The target is a YlbF family regulator from Methanothermobacter: MVIDPRFYKEQVEELGIEGIEIDPSSEEEALRILREVEDAIRNLKRIRYNLHMDMRLIRREYLEKMRDPDIRGDVKRRRALMDERDNLLGPYEGVDRIIDTLLEQLEEASIFLREYAGLEIASTEEW

The starting nanobody, numbered sequentially, is: EVQLVESGGGLVQPGGSLTLSCAASGSISSSDIMAWYRQAPGKKRELVAGIVGGMVLKYMDSVKGRFTISRDNAKNSVYLQMNSLRAEDTAVYYCAARAASSKSDPYWGQGTLVTVSS

The two are predicted to dock like this:
Amino acid sequence: MVIDPRFYKEQVEELGIEGIEIDPSSEEEALRILREVEDAIRNLKRIRYNLHMDMRLIRREYLEKMRDPDIRGDVKRRRALMDERDNLLGPYEGVDRIIDTLLEQLEEASIFLREYAGLEIASTEEW
Amino acid sequence: EVQLVESGGGLVQPGGSLTLSCAASGSISSSDIMAWYRQAPGKKRELVAGIVGGMVLKYMDSVKGRFTISRDNAKNSVYLQMNSLRAEDTAVYYCAARAASSKSDPYWGQGTLVTVSS
Repeated sequence: MVIDPRFYKEQVEELGIEGIEIDPSSEEEALRILREVEDAIRNLKRIRYNLHMDMRLIRREYLEKMRDPDIRGDVKRRRALMDERDNLLGPYEGVDRIIDTLLEQLEEASIFLREYAGLEIASTEEW
Repeated sequence: EVQLVESGGGLVQPGGSLTLSCAASGSISSSDIMAWYRQAPGKKRELVAGIVGGMVLKYMDSVKGRFTISRDNAKNSVYLQMNSLRAEDTAVYYCAARAASSKSDPYWGQGTLVTVSS
């Protein structure tokens, strides 16, 4: 039903994002690299969408289990199901945080590349 | 809230090597840009290299191929490996950090002196 979160982590790792050297030599090169950065962002967002869909399926399944009359009235059994759900979601949430961090880093890189290529108003000070 | 502490500077002969380190404390994330700048006496401070996460953003043209910036996010540290040093590399080297999306001033370290002399 849902995909193992290790598969999503592998998909993210296969993008090779932390190994990207940006370092443009010209405005033309900066634009070519910007295209690669934008492709990485799109691929991360696609992975994230599928990851979030699986997380929603897990949450929905546990909501259905908690509708059982034998469960609704039993605080101990309800807490056990919520703990089980949270244990299942934990690895997905871990991959989600990795994707969020990489998206932030890629956005910073894209801002640098756009500024280098003259697509954005540059700061009057070097950072 | 953020402190940057450089180390690793010193006196070295031309052709020699040094590794500079910068340890960051406080609220620095792997999504903030970290960079090395240098300032020689009587000259403007200039960007040597910048990095975000594990992605190198830029090298100064005159150091490309000789210097390598790297980052250890677990240690919250950034490094500058300097090889094939030349007299013109003599400067005070500064560590800096900020987000490029932010218009705020960068945080600066105290600087570490590198002297390349025979």

Every structure and binding effect below is computed, and none is measured.

The first mutant combines Y59H and A100H, which are predicted to leave the nanobody a much poorer binder than its parent, the starting design. In the parent, Tyr59 of CDR2 hydrogen-bonds through its backbone to target Asp23, and Ala100 of CDR3 just grazes target Glu108. The mutant has no reliable bound pose. Histidine may be too bulky at 100, but the two mutations cannot be judged separately.

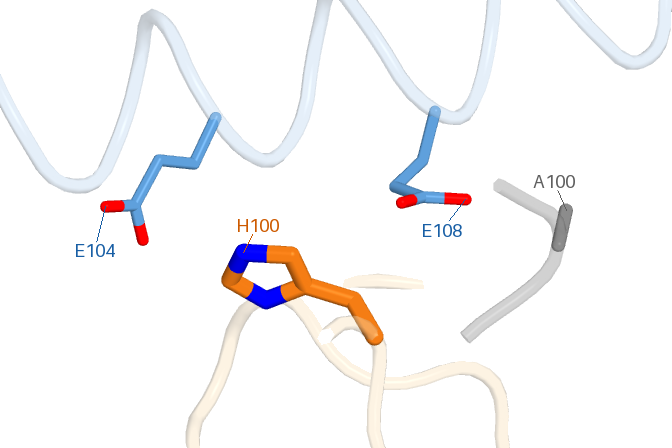
A100H is overlaid on the parent's pose near target Glu104 and Glu108, with the old side chain gray, the new one orange and target residues blue. In every panel, a dashed line is a polar contact in that particular model; the text counts only contacts that most of the models share.

With S30Q and R98Y, predicted binding deteriorates sharply. The parent's Ser30, in CDR1, hydrogen-bonds to target Gln105 through both backbone and side chain, while its CDR3 Arg98 rests against target Trp127. No dependable complex emerges. Glutamine could overshoot a partner that serine reaches neatly, and tyrosine lacks arginine's charge and flexibility.

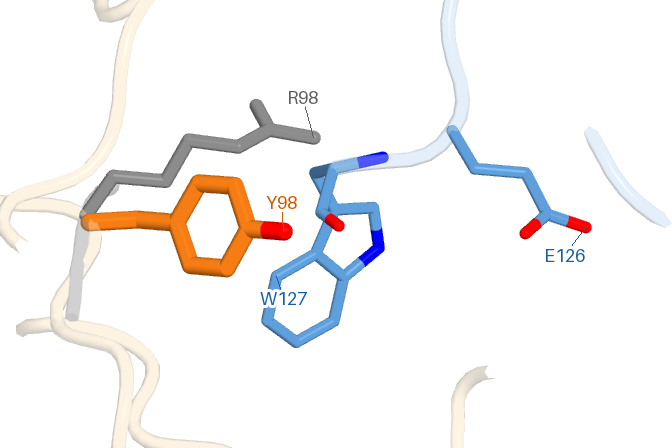
R98Y is overlaid on the parent's pose beside target Glu126 and Trp127.

Next come V56N and A99R: modelled binding falls far below the parent's. Binder Val56, in CDR2, normally makes a backbone-to-backbone hydrogen bond with target Ile22, and binder Ala99 only brushes target Glu108. The mutant cannot be placed with confidence. Asparagine may support an extended backbone less well than valine, or arginine may crowd CDR3.

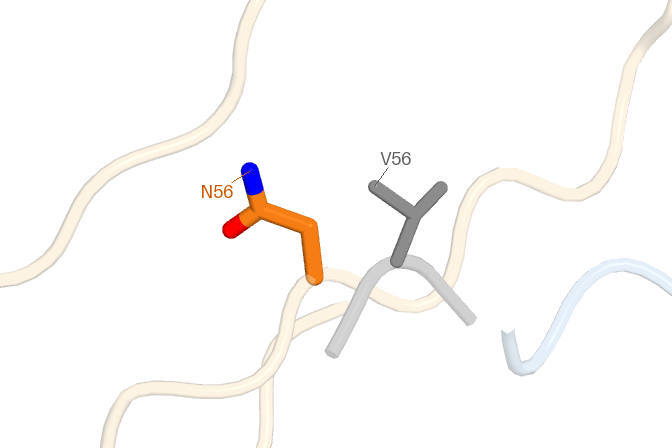
V56N is shown with no target residue close enough to draw.

For V52I with A99D, the computed effect on binding is negative. In CDR2, Ile52 keeps valine's contact with target Gln105 and also reaches Glu108, while binder Asp99 loses alanine's faint touch on that glutamate, perhaps through charge repulsion. Binder Ala35 and Tyr37 stop packing against target Trp127, and binder Leu57 trades target Ala109 for Ile22.

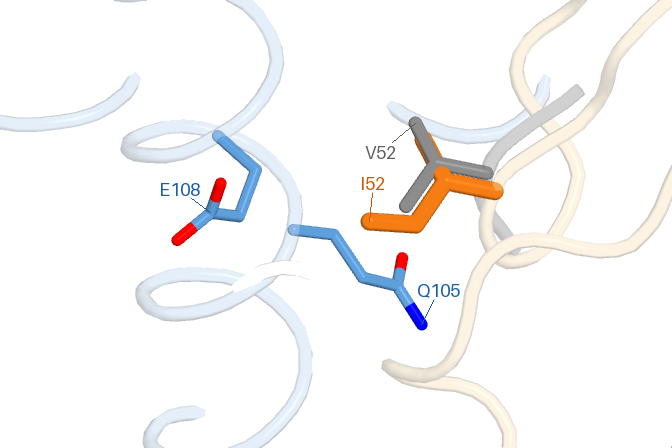
V52I is shown with target Gln105 and Glu108.

Compared with the parent, the S102R and D105F mutant ranks higher for predicted binding and becomes the new parent. Neither CDR3 position holds a steady target contact before or after. Elsewhere, binder Leu47 takes up packing against target Trp127 as binder Ala35 and Tyr37 give it up. The contacts do not really explain the gain, though a more positive loop may suit this acidic target.

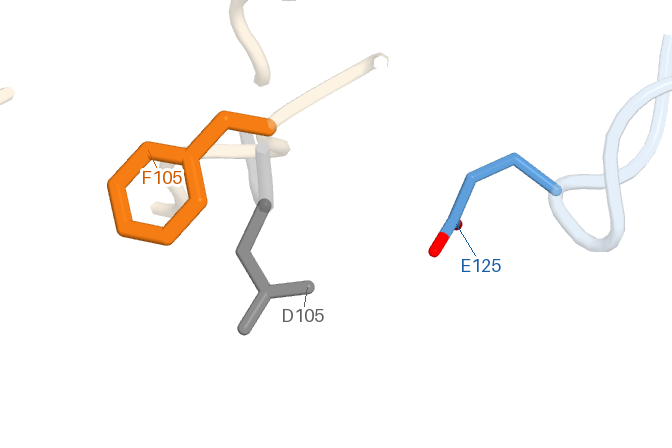
D105F is shown with target Glu125.

S30R and L57W are predicted to make this parent a far weaker binder. Binder Ser30 had been hydrogen-bonding to target Gln105. Leu57, in CDR2, had been pairing its backbone with target Asp23 and fitting its side chain among target Ala109, Phe112 and Trp127. There is no trustworthy pose to inspect, but both replacements are considerably larger, so crowding is plausible.

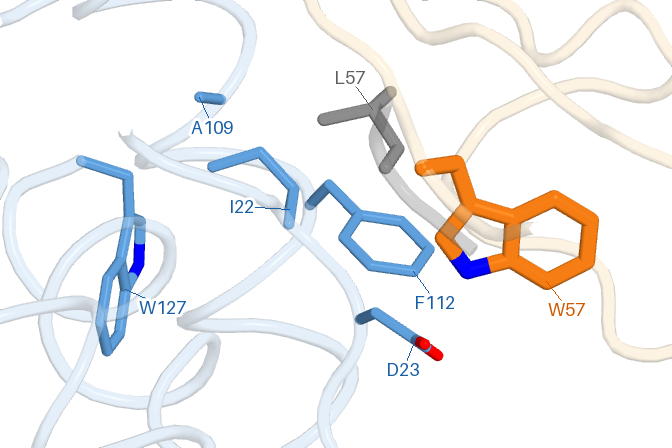
L57W is shown among target Ile22, Asp23, Ala109, Phe112 and Trp127.

For the Y59F and A100V mutant, binding is expected to worsen greatly. The parent's Tyr59 bonds to target Asp23 through its backbone, which phenylalanine could also do, and its Ala100 now lies against target Glu108. The mutant's placement is uncertain. Valine's branch may not fit at 100, or the tyrosine hydroxyl may matter within the nanobody itself.

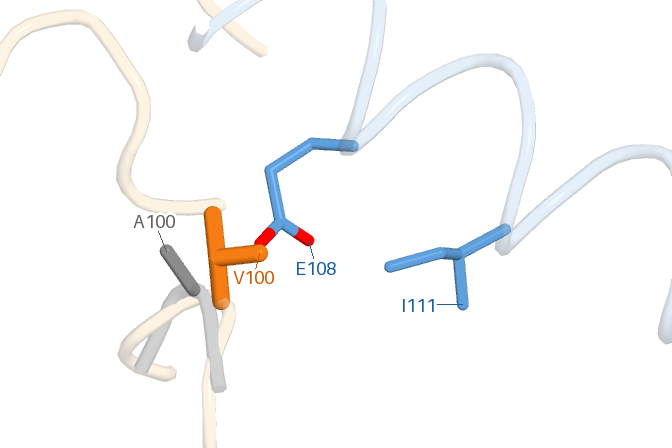
A100V is overlaid on the parent's pose near target Glu108 and Ile111.

I33V with S101R: predicted binding improves over the parent, and both mutations carry forward. In CDR1, the smaller Val33 keeps isoleucine's contact with target Trp127 and adds Glu108. In CDR3, Arg101 makes a backbone hydrogen bond to that same glutamate, which the parent's Ser101 hardly reaches. Binder Lys58 also gains contact with target Trp127. Closer seating and extra positive charge could both help, but neither mutation is tested alone.

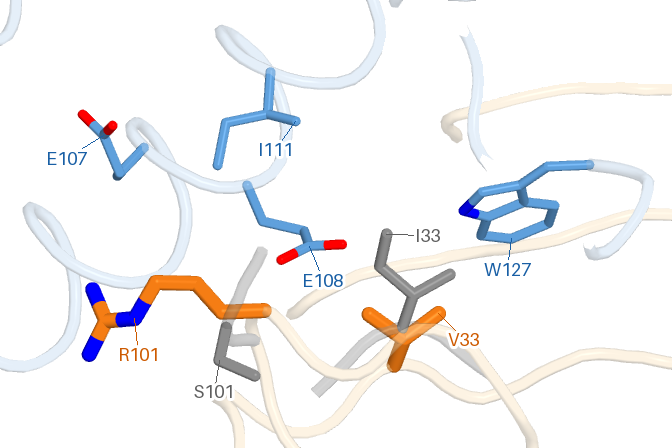
I33V and S101R are shown with target Glu107, Glu108, Ile111 and Trp127.

Computed against the new parent, S30Y with V33L is unfavorable for binding. Binder Leu33 touches target Glu108 and Trp127 just as valine does. Binder Tyr30, however, gives up serine's hydrogen bonds to target Gln105 and merely skims it, and binder Met55 loses target Ile20. The missing hydrogen bonds are the likeliest cost, suggesting that a large ring is a poor substitute for serine here.

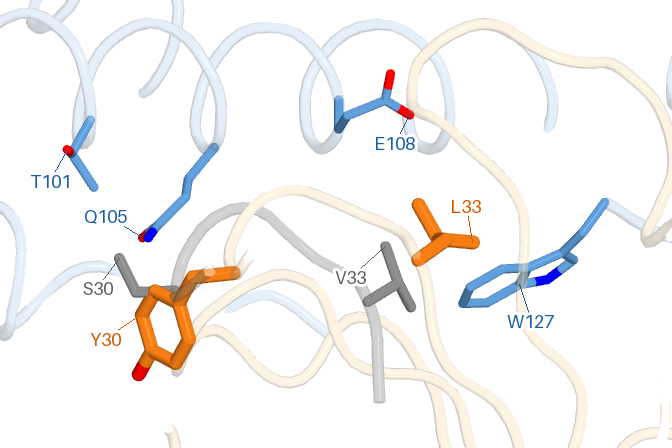
V33L and S30Y are shown with target Thr101, Gln105, Glu108 and Trp127.

The Y59H and K103S mutant ranks far below the parent for predicted binding. Binder His59 keeps the backbone bond to target Asp23 and adds a side-chain bond, and framework Lys64 gains a bond to the backbone of target Pro24. In CDR3, though, Lys103's hydrogen bond and packing with target Ser123 give way to glancing contacts along Ser123, Thr124 and Glu125. Binder Met55 also leaves target Ile20 and Ile22. The new polar bonds apparently cannot cover these losses.

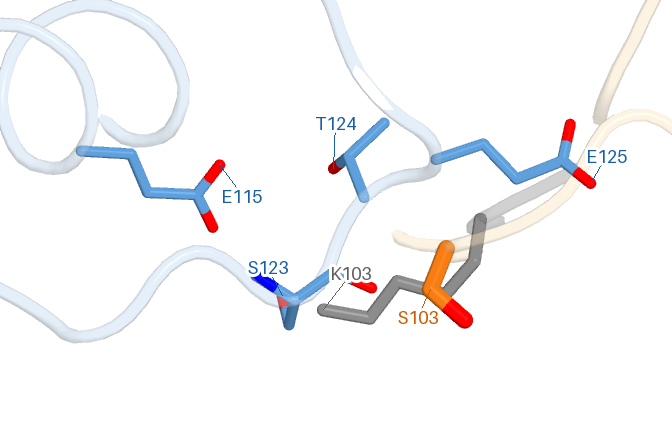
K103S is shown with target Glu115, Ser123, Thr124 and Glu125.

V56Y and R98V are predicted to leave a much poorer binder. In this parent, Arg98 forms a salt bridge with target Glu108, and binder Val56 still pairs with the backbone of target Ile22. The mutant finds no convincing binding mode. Valine cannot supply that salt bridge, although the large ring at 56 could also contribute.

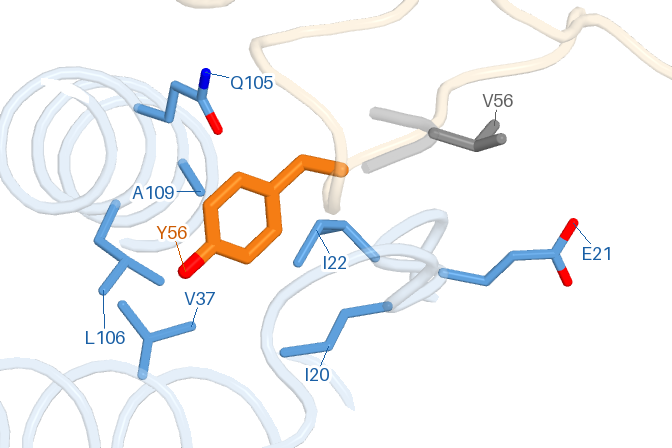
V56Y is overlaid on the parent's pose, with target residues including Ile20, Glu21, Ile22 and Gln105.

With S31H and V56K, modelled binding drops steeply. The parent's Ser31, in CDR1, nestles against target Glu104 and hydrogen-bonds both to it and to the backbone of target Thr101. With no firm pose, the cause is open: histidine may be too large for that close polar site, or lysine at 56 may disturb the backbone pairing with target Ile22.

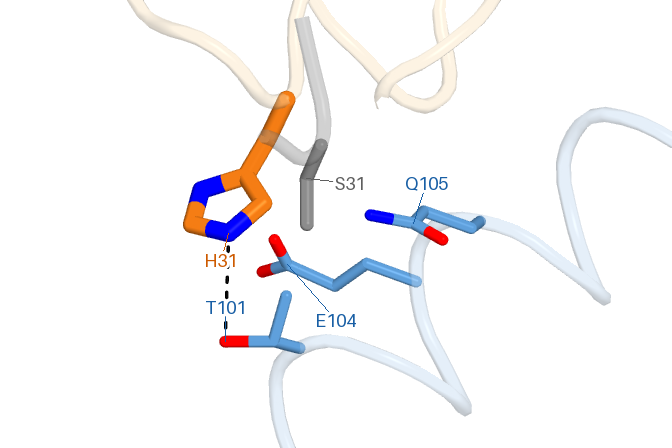
S31H is shown with target Thr101, Glu104 and Gln105.

Next are V52N and K58N: predicted binding deteriorates badly versus the parent. Both sit in CDR2, where Val52 lies against target Gln105 and Glu108, and binder Lys58 contacts target Phe112 and Trp127 while hydrogen-bonding to the latter's backbone. The mutant's complex is unresolved. Asparagine is short and polar, so it probably replaces neither valine's nonpolar surface nor lysine's reach.

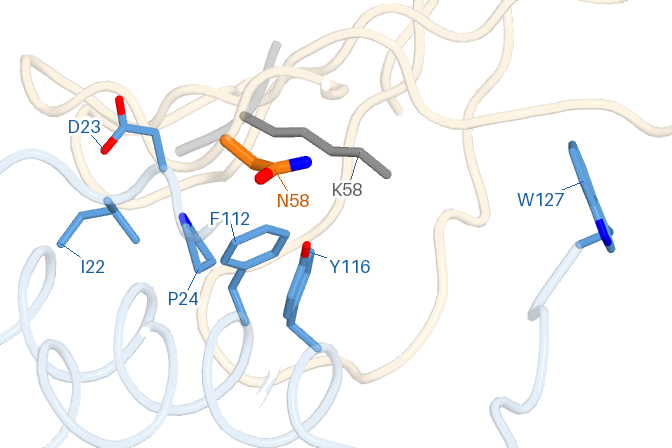
K58N is shown with target Ile22, Asp23, Pro24, Phe112, Tyr116 and Trp127.

For M55L with S104G, the computed outcome is negative for binding. Met55, in CDR2, spans target Ile20, Ile22, Gln105 and Leu106, whereas leucine retains only Gln105, and neighboring binder Val56 loses its backbone bond. In CDR3, Gly104 turns a marginal contact with target Glu125 into a backbone hydrogen bond, and binder Arg101 picks up target Ile111. The shorter, branched leucine seems unable to reach across the hydrophobic patch, outweighing those gains.

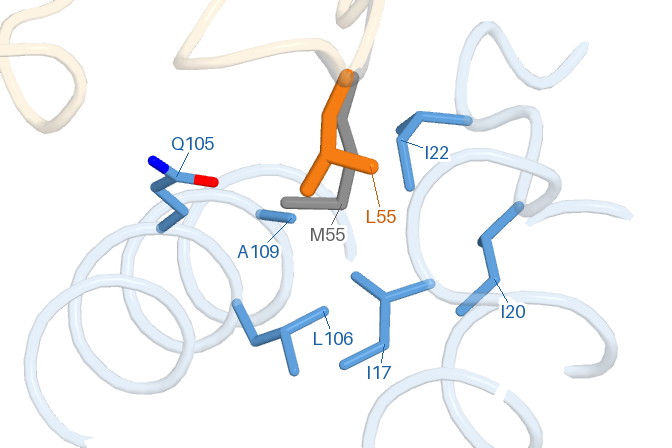
M55L is shown with target Ile17, Ile20, Ile22, Gln105, Leu106 and Ala109.

Set against the parent, the K58A and R98S mutant ranks much lower for predicted binding. Alanine lacks the chain that binder Lys58 lays against target Phe112 and Trp127, and serine cannot reproduce binder Arg98's salt bridge to target Glu108. No credible pose remains. Losing both positive charges against an acidic surface may add to the damage.

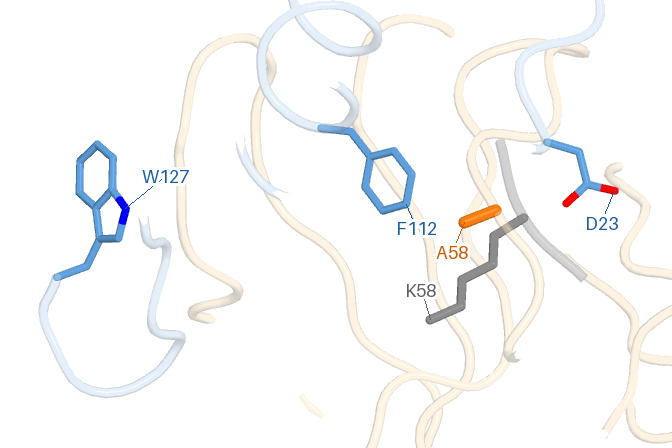
K58A is shown with target Asp23, Phe112 and Trp127.

V56T and R101S are expected to make the nanobody a far weaker binder. Both positions make backbone hydrogen bonds in the parent, to target Ile22 and Glu108 respectively, and the mutant cannot be positioned reliably. Earlier parents do adopt a bound pose with Ser101, which casts some suspicion on threonine's polar hydroxyl at 56. Those parents also have Ile33, however, so the comparison is imperfect.

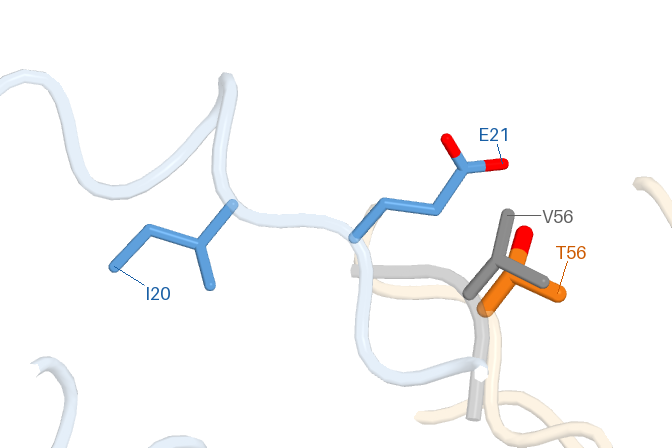
V56T is shown with target Ile20 and Glu21.

For the G50I and M55W mutant, predicted binding improves, and both CDR2 mutations are kept. Binder Trp55 retains methionine's packing with target Ile22, Gln105 and Leu106, extends to Ile17 and Leu102, and hydrogen-bonds to the backbones of target Ile17 and Ile20. Binder Ile50 has no lasting target contact, where glycine just brushes target Trp127.

Nearby, binder Leu57 exchanges target Trp127 for Phe112, and binder Lys58 gains a salt bridge to target Asp23 and contact with Tyr116. The bonds from binder Ser31 to target Thr101 and from binder Val56 to target Ile22 disappear. Tryptophan filling the hydrophobic patch is the natural explanation, though an indirect contribution from Ile50 cannot be excluded.

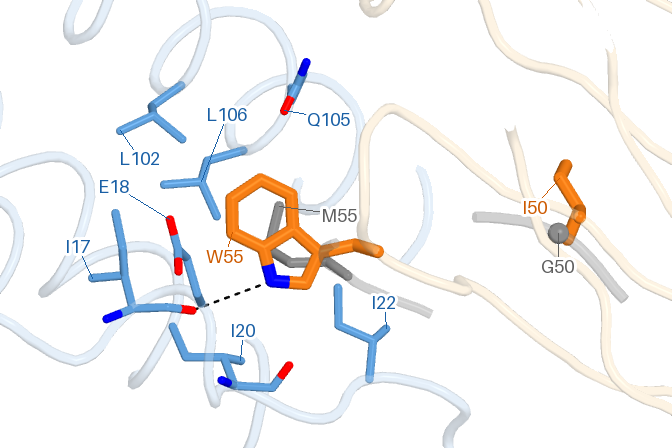
M55W and G50I are shown with target Ile17, Glu18, Ile20, Ile22, Leu102, Gln105 and Leu106.

The best design overall carries I33V, G50I, M55W, S101R, S102R and D105F. It has a confidently modelled interface and is predicted to bind far better than the start. Its sequence is: EVQLVESGGGLVQPGGSLTLSCAASGSISSSDVMAWYRQAPGKKRELVAIIVGGWVLKYMDSVKGRFTISRDNAKNSVYLQMNSLRAEDTAVYYCAARAARRKSFPYWGQGTLVTVSS

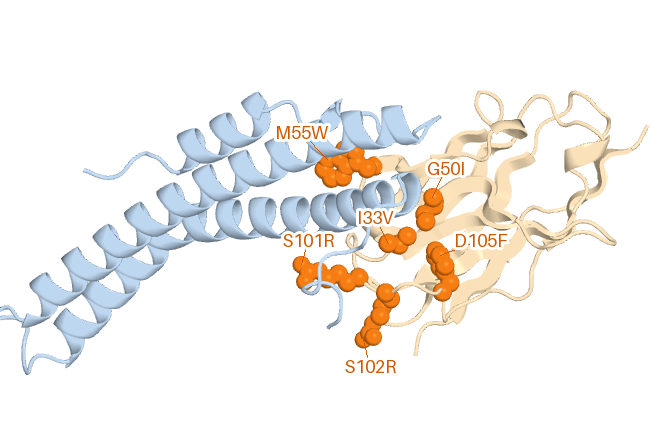
The whole final complex is shown with the target pale blue, the binder pale orange and side chains that differ from the start as orange spheres.

For this target, the predictions favor a CDR2 that covers the hydrophobic surface. Binder position 55 suits a large side chain with reach, and tryptophan also offers hydrogen bonding beside target Ile17, Ile22, Leu102 and Leu106. Leucine at 57 fits against target Ile22, Ala109 and Phe112. Lysine at 58 supplies both a long chain for target Phe112 and Tyr116 and a charge for Asp23, which is also held by binder Lys64 and the backbones of binder Leu57 and Tyr59.

Along the target helix, the predictions favor small polar serines at binder positions 30 and 31 for target Gln105 and Glu104, and compact valines at 33 and 52 beside target Glu108. They also favor a positively charged CDR3, with binder Arg98 and Arg101 engaging that glutamate and binder Arg102 resting on target Trp127.

They disfavor added bulk at binder positions 30, 31, 57 and 100, leucine at 55, removing the charge of Lys58, Arg98 or Lys103, and replacing Val56, Tyr59 or Ala99. Because every mutation comes paired with another, the warnings that recur across several mutants deserve the most weight.